The antibody covered a patch of a putative monooxygenase from Pseudomonadota where a helix ran through an acidic loop into a strand, with the N-terminus alongside.

Target sequence: MPKPHTVIVVLEARAGKEQALASGLKAVVKPSRSEDTCLEYRLHQNSDNPTQFVLYEQWESREKYQEQFTKLIL

Starting antibody Fv: VH: QVQLVESGGGLIQPGGSLRLSCAASGFTLSWRAMSWVRQAPGKGLEWVSVITKDGNIYYADSVKGRFTISRDNSKNTLYLQMNSLRAEDTAVYYCARTIYDSPTFKYWGQGTLVTVSS VL: QSALTQPPSASGSPGQSVTISCTGTSSNNIGDRPVSWYQQHPGKAPKLMIYEDDYRASGVPDRFSGSKSGNTASLTVSGLQAEDEADYYCSSSDDNGDSAVFGGGTKLTVL

Structure prediction before any mutation:
Amino acid sequence: MPKPHTVIVVLEARAGKEQALASGLKAVVKPSRSEDTCLEYRLHQNSDNPTQFVLYEQWESREKYQEQFTKLIL
Amino acid sequence: QVQLVESGGGLIQPGGSLRLSCAASGFTLSWRAMSWVRQAPGKGLEWVSVITKDGNIYYADSVKGRFTISRDNSKNTLYLQMNSLRAEDTAVYYCARTIYDSPTFKYWGQGTLVTVSS
Amino acid sequence: QSALTQPPSASGSPGQSVTISCTGTSSNNIGDRPVSWYQQHPGKAPKLMIYEDDYRASGVPDRFSGSKSGNTASLTVSGLQAEDEADYYCSSSDDNGDSAVFGGGTKLTVL
Repeated sequence: MPKPHTVIVVLEARAGKEQALASGLKAVVKPSRSEDTCLEYRLHQNSDNPTQFVLYEQWESREKYQEQFTKLIL
Repeated sequence: QVQLVESGGGLIQPGGSLRLSCAASGFTLSWRAMSWVRQAPGKGLEWVSVITKDGNIYYADSVKGRFTISRDNSKNTLYLQMNSLRAEDTAVYYCARTIYDSPTFKYWGQGTLVTVSS
Repeated sequence: QSALTQPPSASGSPGQSVTISCTGTSSNNIGDRPVSWYQQHPGKAPKLMIYEDDYRASGVPDRFSGSKSGNTASLTVSGLQAEDEADYYCSSSDDNGDSAVFGGGTKLTVL
């Protein structure tokens, strides 16, 4: 039985760049959620340390995640 | 490609029972929230029920206690068991798949007509 | 009594713009909830046009736009075409976030 592919991305902004990173990450949330193969896509920021961000993602397969990632870097 | 096909509609007397089916293809049904939405002839859309990917189930007040949503993951099929049918249940019944975590319905079937009349 | 209030009808001439409103109640406030818009032609299933207040669904022309301010969402159709004549429904979530509520619908006529 196939199971979803989970991805956890941990990011840290340089000091003073927290808002720039947050804005860039927020801009991809809704487009990523609209992809047919996306099951979960959530952005978290550490309220005690706003330089720390986590993306929690689930996709229908590893192959579908890799296809989406390739589209983003091209 | 995502496809939803409803079946099982027909003419039934008040107090009767009917089971609707929605065959899904192009995605794994149990990974998505799935809803039934109905539309009485000449009227607006009315949400009926949802089963979430975690198996939580909600119903509109108008159908609670009479309708049961379920799914068979081995058949990739959603069901609506309708008991104690009333004239006001007369409608086209759609199954619909949400996108992401809100009740936003990107994919709809063609609908199946249920007519409850003496 | 729909949880969301829409005007029952709206109209415009080809090339004009029309805005359709969708208002929640105090108990069904939509300010913090995502609003979607559906187009339905006679005899057809609804089609998702706008989601998350202002995002166009794939394949929807950019003359359809959504917005929300406070407890009122709006669908604007600019450059009206004959094919835009249809029923339009807004939708949002209820308290649990998994159940939907719909507006009563607006019949858009293109004159």

Antibody residues carry the prefix H: for heavy or L: for light, target residues have no prefix, and numbering is sequential along each chain. Nothing was measured: all structures and binding outcomes were computed. Each variant was made from the best design so far, called the baseline, and compared with it.

H:D101E lengthened an acidic CDR-H3 residue that had no lasting contact with the target. The prediction: no change in binding. The glutamate found no steady partner either.

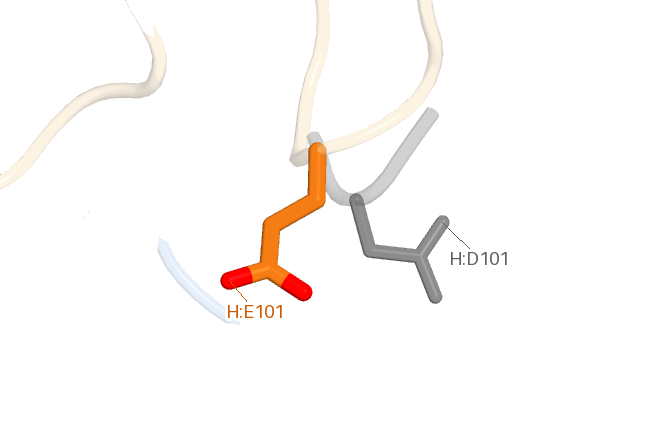
H:D101E, with the old side chain gray and the new one orange; target residues, blue in the close-ups, are too distant to appear here. Each close-up shows one of several predicted models, with close polar atoms joined by dashes; a bond that most other predictions lack is treated as absent in the text.

H:W31R replaced a CDR-H1 tryptophan lying against P2, K3, P4, L39 and E60. Predicted affinity seemed about the same as the baseline's. Arginine still touched P4 and L39, hydrogen-bonded to the P2 and E60 backbones, and formed a salt bridge with E60. These polar gains may have offset the lost ring packing.

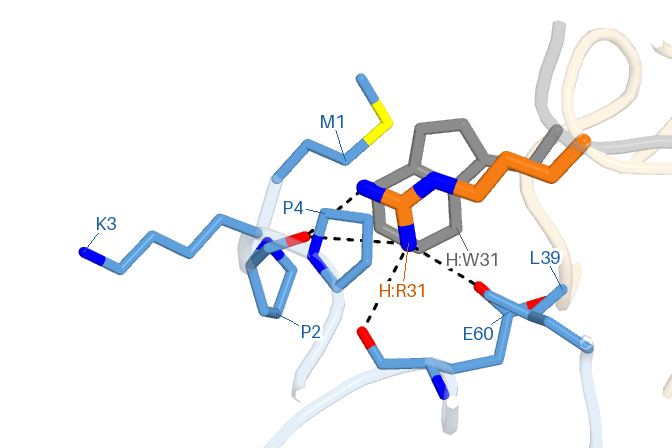
H:W31R beside P2, K3, P4, L39 and E60.

L:Y55F removed the hydroxyl from a CDR-L2 tyrosine resting on K30. This variant was predicted to bind about as tightly as the baseline. Phenylalanine kept the contact, suggesting that the ring sufficed.

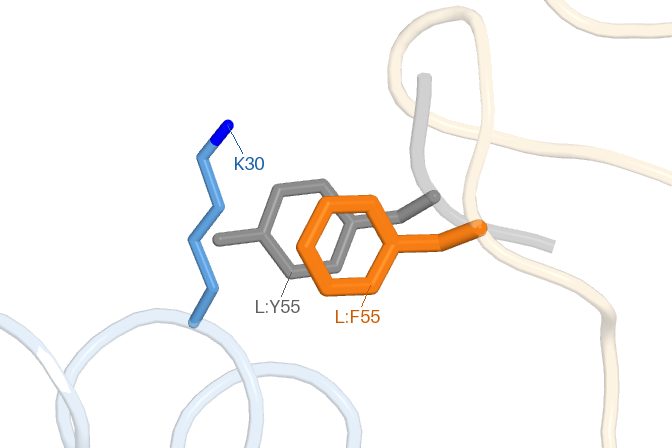
L:Y55F beside K30.

H:Y107W enlarged a CDR-H3 aromatic that touched D36 and hydrogen-bonded to it. If tested, it would be expected to come out ahead, and it became the baseline. Tryptophan kept those interactions and spread onto S34 and E35, so broader coverage probably helped. Elsewhere, H:V2 met D36 and H:T28 bonded to E60, while H:K106 lost its D36 salt bridge, H:Y100 its Y41 backbone bond and L:Y51 its S34 contact.

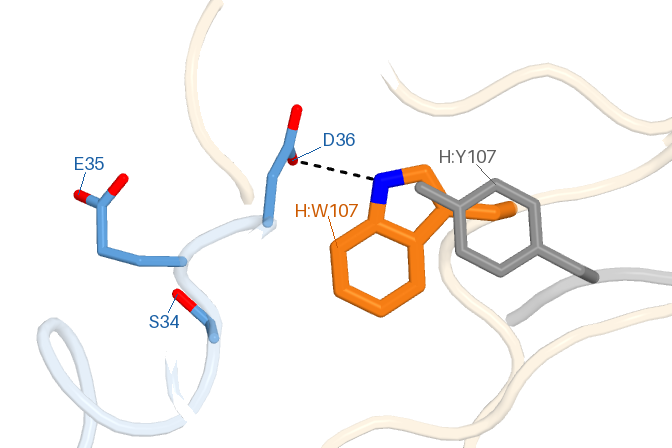
H:Y107W beside S34, E35 and D36.

H:Y100W altered a CDR-H3 tyrosine that lay against R33 and E40 and hydrogen-bonded to E40. The computed result: essentially unchanged binding. Tryptophan, also a hydrogen-bond donor, preserved these interactions and reached R42, while H:I99 met R33. The extra contact brought no evident benefit, and tyrosine stayed.

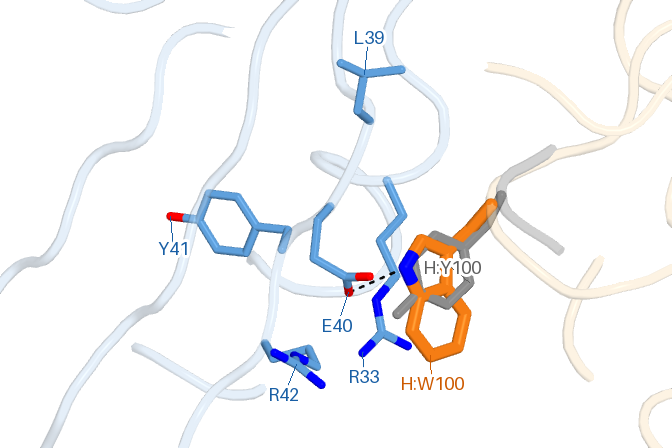
H:Y100W beside R33, E40 and R42.

H:W31I and H:R32H changed CDR-H1 neighbours together. The tryptophan covered the N-terminal residues, L39 and E60; the arginine bonded to the D36 and C38 backbones, touched L39 and formed a salt bridge with E60. Modelled affinity appeared far lower than the baseline's. No reliable bound structure emerged, and this pair alone could not show which mutation was responsible.

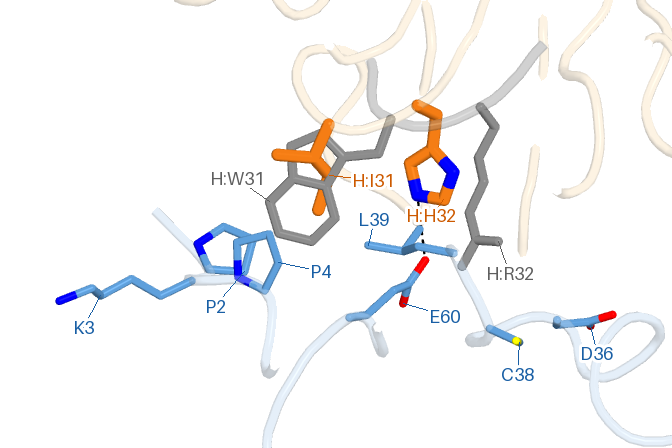
H:W31I and H:R32H beside P2, K3, P4, D36, C38, L39 and E60.

H:R32M put an uncharged, flexible side chain in place of the arginine linking D36, C38, L39 and E60. The variant was predicted to bind far less tightly. Its placement was uncertain, but methionine cannot supply arginine's salt bridge or side-chain hydrogen bonds, a plausible cause.

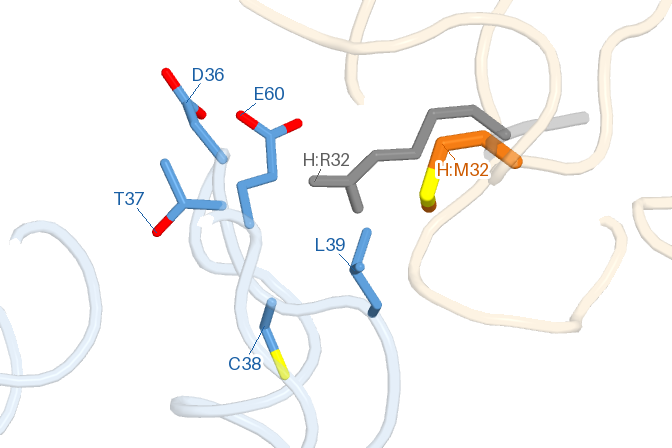
H:R32M beside D36, C38, L39 and E60.

H:R32K kept a positive charge where arginine paired with E60 and held the target backbone. In a test, it would be expected to fall far behind the baseline. Its contacts could not be assigned reliably. Charge alone was apparently insufficient, perhaps because lysine lacks arginine's flat, branched array of hydrogen-bond donors.

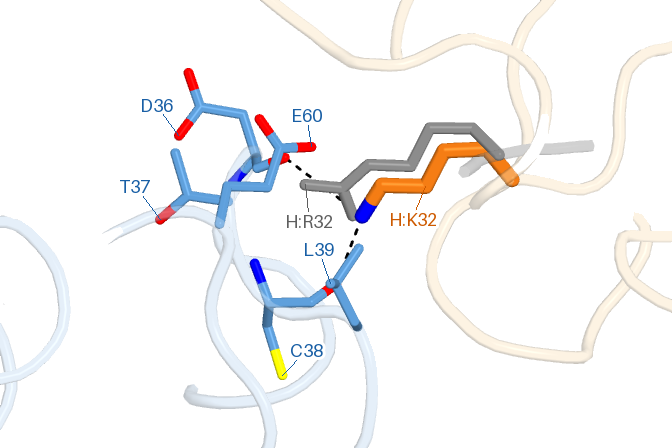
H:R32K beside D36, C38, L39 and E60.

H:Y100F took the hydroxyl from the tyrosine that touched R33 and bonded to E40. The prediction: a worse binder. The ring remained against both residues, but the hydrogen bond disappeared, which likely explained the loss.

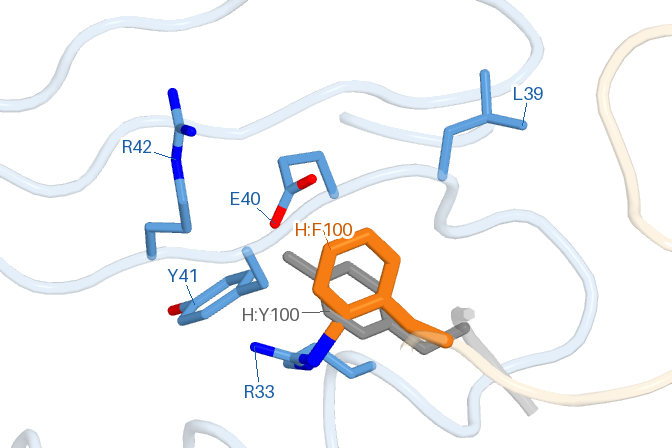
H:Y100F beside R33, E40 and R42.

H:R32Y placed a polar aromatic where arginine engaged D36, C38, L39 and E60. Computed affinity looked far lower than the baseline's. There was no trustworthy complex to inspect, but together with methionine and lysine, tyrosine suggested that this site needed arginine's shape and charge combined.

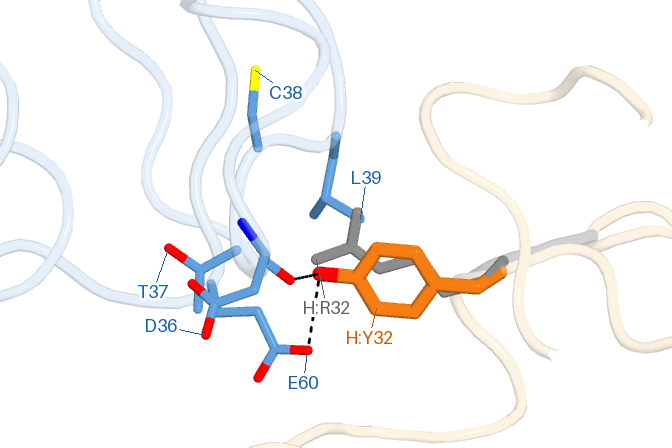
H:R32Y beside D36, C38, L39 and E60.

H:T28I and H:W31Y replaced the CDR-H1 threonine that hydrogen-bonded to E60 and the tryptophan covering P2, K3, P4, L39 and E60. This variant was predicted to bind less tightly, and its bound arrangement remained unclear. Losing the threonine hydroxyl, shrinking the ring, or both could have been responsible.

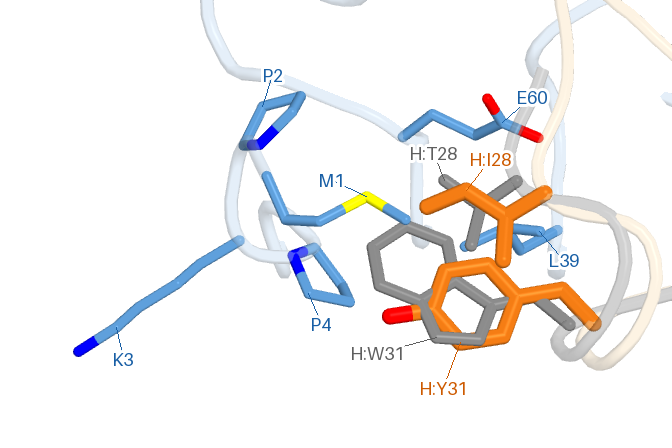
H:T28I and H:W31Y beside P2, K3, P4, L39 and E60.

H:K53R exchanged a CDR-H2 lysine that only grazed L39 and E40. If tested, it would be expected to beat the baseline, and it was carried forward with H:Y107W. Arginine hydrogen-bonded to the L39 backbone and formed a salt bridge with E40, probably thanks to its longer reach and broader charged group.

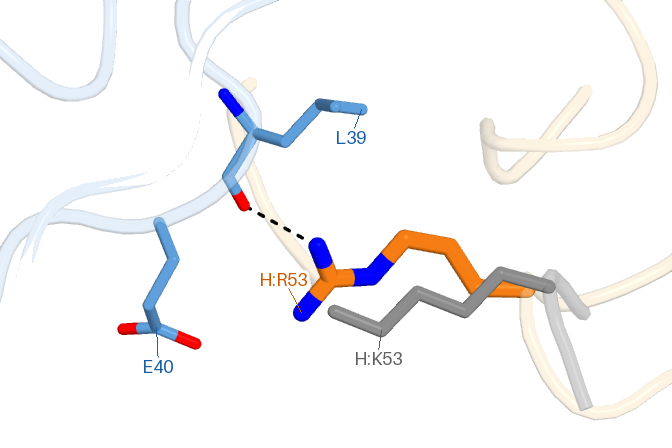
H:K53R beside L39 and E40.

L:Y51Q swapped a framework tyrosine resting against K30 for a flexible amide. The computed result: a better binder, which became the baseline. Glutamine hydrogen-bonded to the K30 backbone. Meanwhile, H:R53 bonded to Q58, and H:D101 made a backbone bond with L39 while approaching the like-charged E40. H:V2 and H:T28 lost their contacts, but the new bonds may have outweighed these costs.

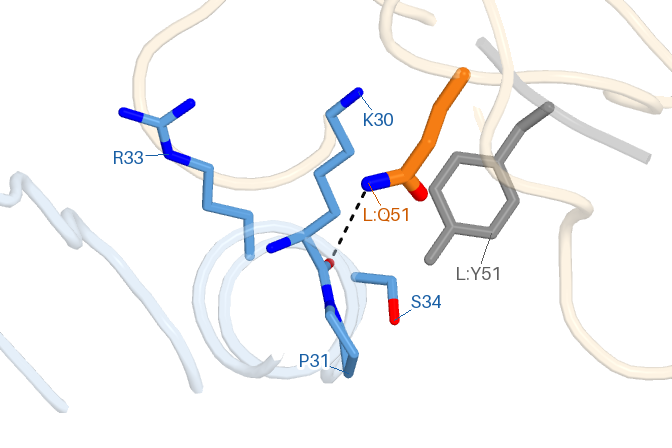
L:Y51Q beside K30, P31, R33 and S34.

H:T98I and L:Q51Y changed a CDR-H3 threonine with no stable target contact and returned the glutamine bonded to K30 to tyrosine. Predicted affinity appeared higher, and both mutations entered the baseline. Tyrosine lay against K30 and S34, and the heavy-chain contact shifts seen with glutamine reversed. The design now differed from the earlier H:K53R baseline only by H:T98I, indirectly suggesting a benefit from isoleucine. It made no lasting target contact, however, so the contacts left that benefit unexplained.

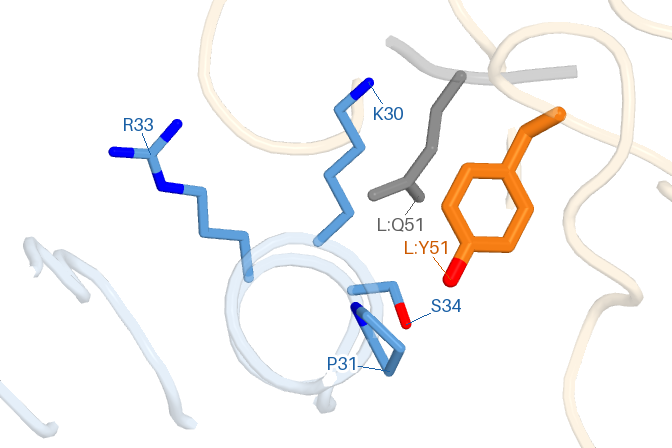
L:Q51Y beside K30, P31, R33 and S34.

H:K106P and H:W107N replaced a CDR-H3 lysine bonded to the S34 backbone and the tryptophan that covered S34 and D36 and bonded to D36. The variant was predicted to bind far less tightly. Proline had no steady partner, and asparagine kept only the hydrogen bond. H:R97 traded its D36 backbone bond for a salt bridge, and H:D101 paired with R33. Lost packing, the lost S34 bond or proline's backbone constraint could each have contributed.

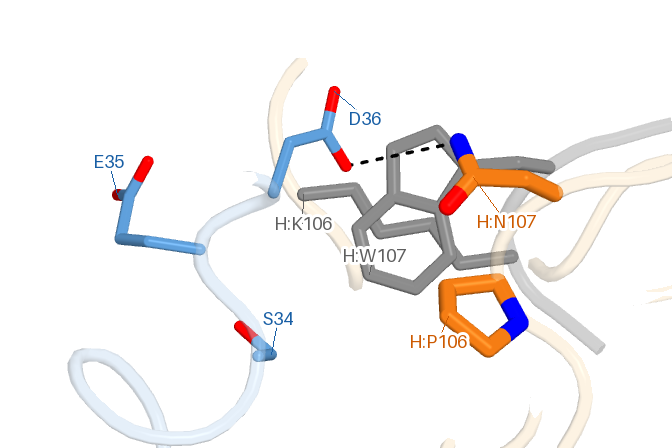
H:K106P and H:W107N beside S34, E35 and D36.

H:T28S and H:Y100D trimmed the threonine bonded to E60 and put an acid in place of the ring against R33 and E40. In a test, this pair would be expected to trail the baseline by far. No dependable binding geometry emerged. Removing the ring and adding negative charge near E40 may have hurt, although serine's effect was not isolated.

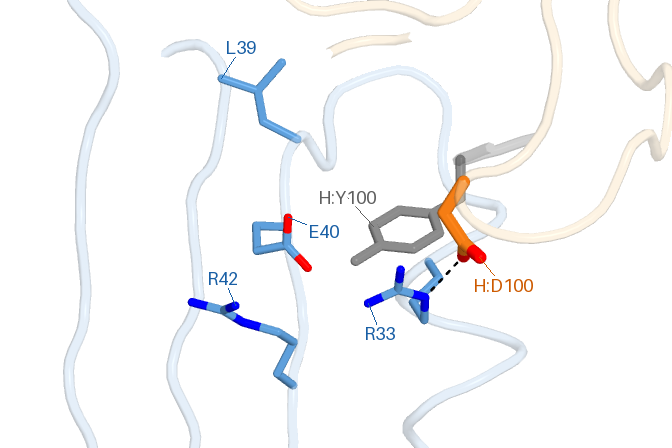
H:Y100D beside R33, L39, E40 and R42.

H:Y100S kept a hydroxyl but removed the ring from the tyrosine that touched R33 and bonded to E40. The prediction: a far worse binder. Serine merely brushed R33 and L39, although H:I99 met R33 and H:D101 formed a salt bridge with it. Serine was probably too small to fill the space or reach E40.

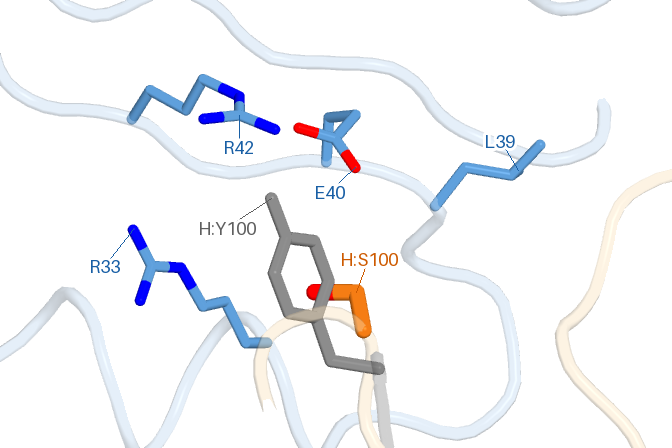
H:Y100S beside R33, L39, E40 and R42.

The best design carried H:K53R, H:T98I and H:Y107W, with L:Y51 restored. It was predicted to bind far better than the starting antibody, and its interface was modelled with confidence.

Final antibody Fv: VH: QVQLVESGGGLIQPGGSLRLSCAASGFTLSWRAMSWVRQAPGKGLEWVSVITRDGNIYYADSVKGRFTISRDNSKNTLYLQMNSLRAEDTAVYYCARIIYDSPTFKWWGQGTLVTVSS VL: QSALTQPPSASGSPGQSVTISCTGTSSNNIGDRPVSWYQQHPGKAPKLMIYEDDYRASGVPDRFSGSKSGNTASLTVSGLQAEDEADYYCSSSDDNGDSAVFGGGTKLTVL

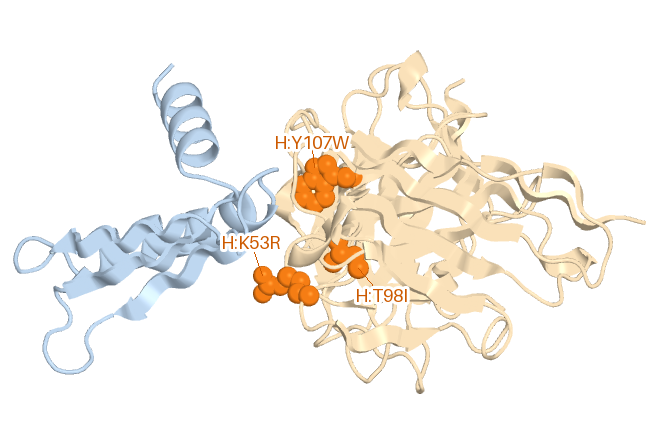
The final complex, with the target pale blue, the antibody pale orange and the side chains from H:K53R, H:T98I and H:Y107W as orange spheres.

Against this target, the predictions favored arginines that engaged both an acid and nearby backbone: H:R32 at E60, D36 and C38, and H:R53 at E40 and L39. They also favored aromatics able to donate a hydrogen bond, with tyrosine or tryptophan at H:100 against R33 and E40, and tryptophan at H:107 over S34 and D36. Isoleucine at H:98 seemed useful for reasons the contacts did not reveal.

Around these positions, H:T28 bonded to E60, H:31 accepted tryptophan or arginine, and L:55 accepted tyrosine or phenylalanine against K30, which also paired with L:E52. Glutamine and tyrosine at L:51 each appeared in a design with improved predicted binding. The predictions argued against replacing H:R32, even with lysine, against removing the ring or donor at H:100, and against the pairs H:T28I with H:W31Y and H:K106P with H:W107N.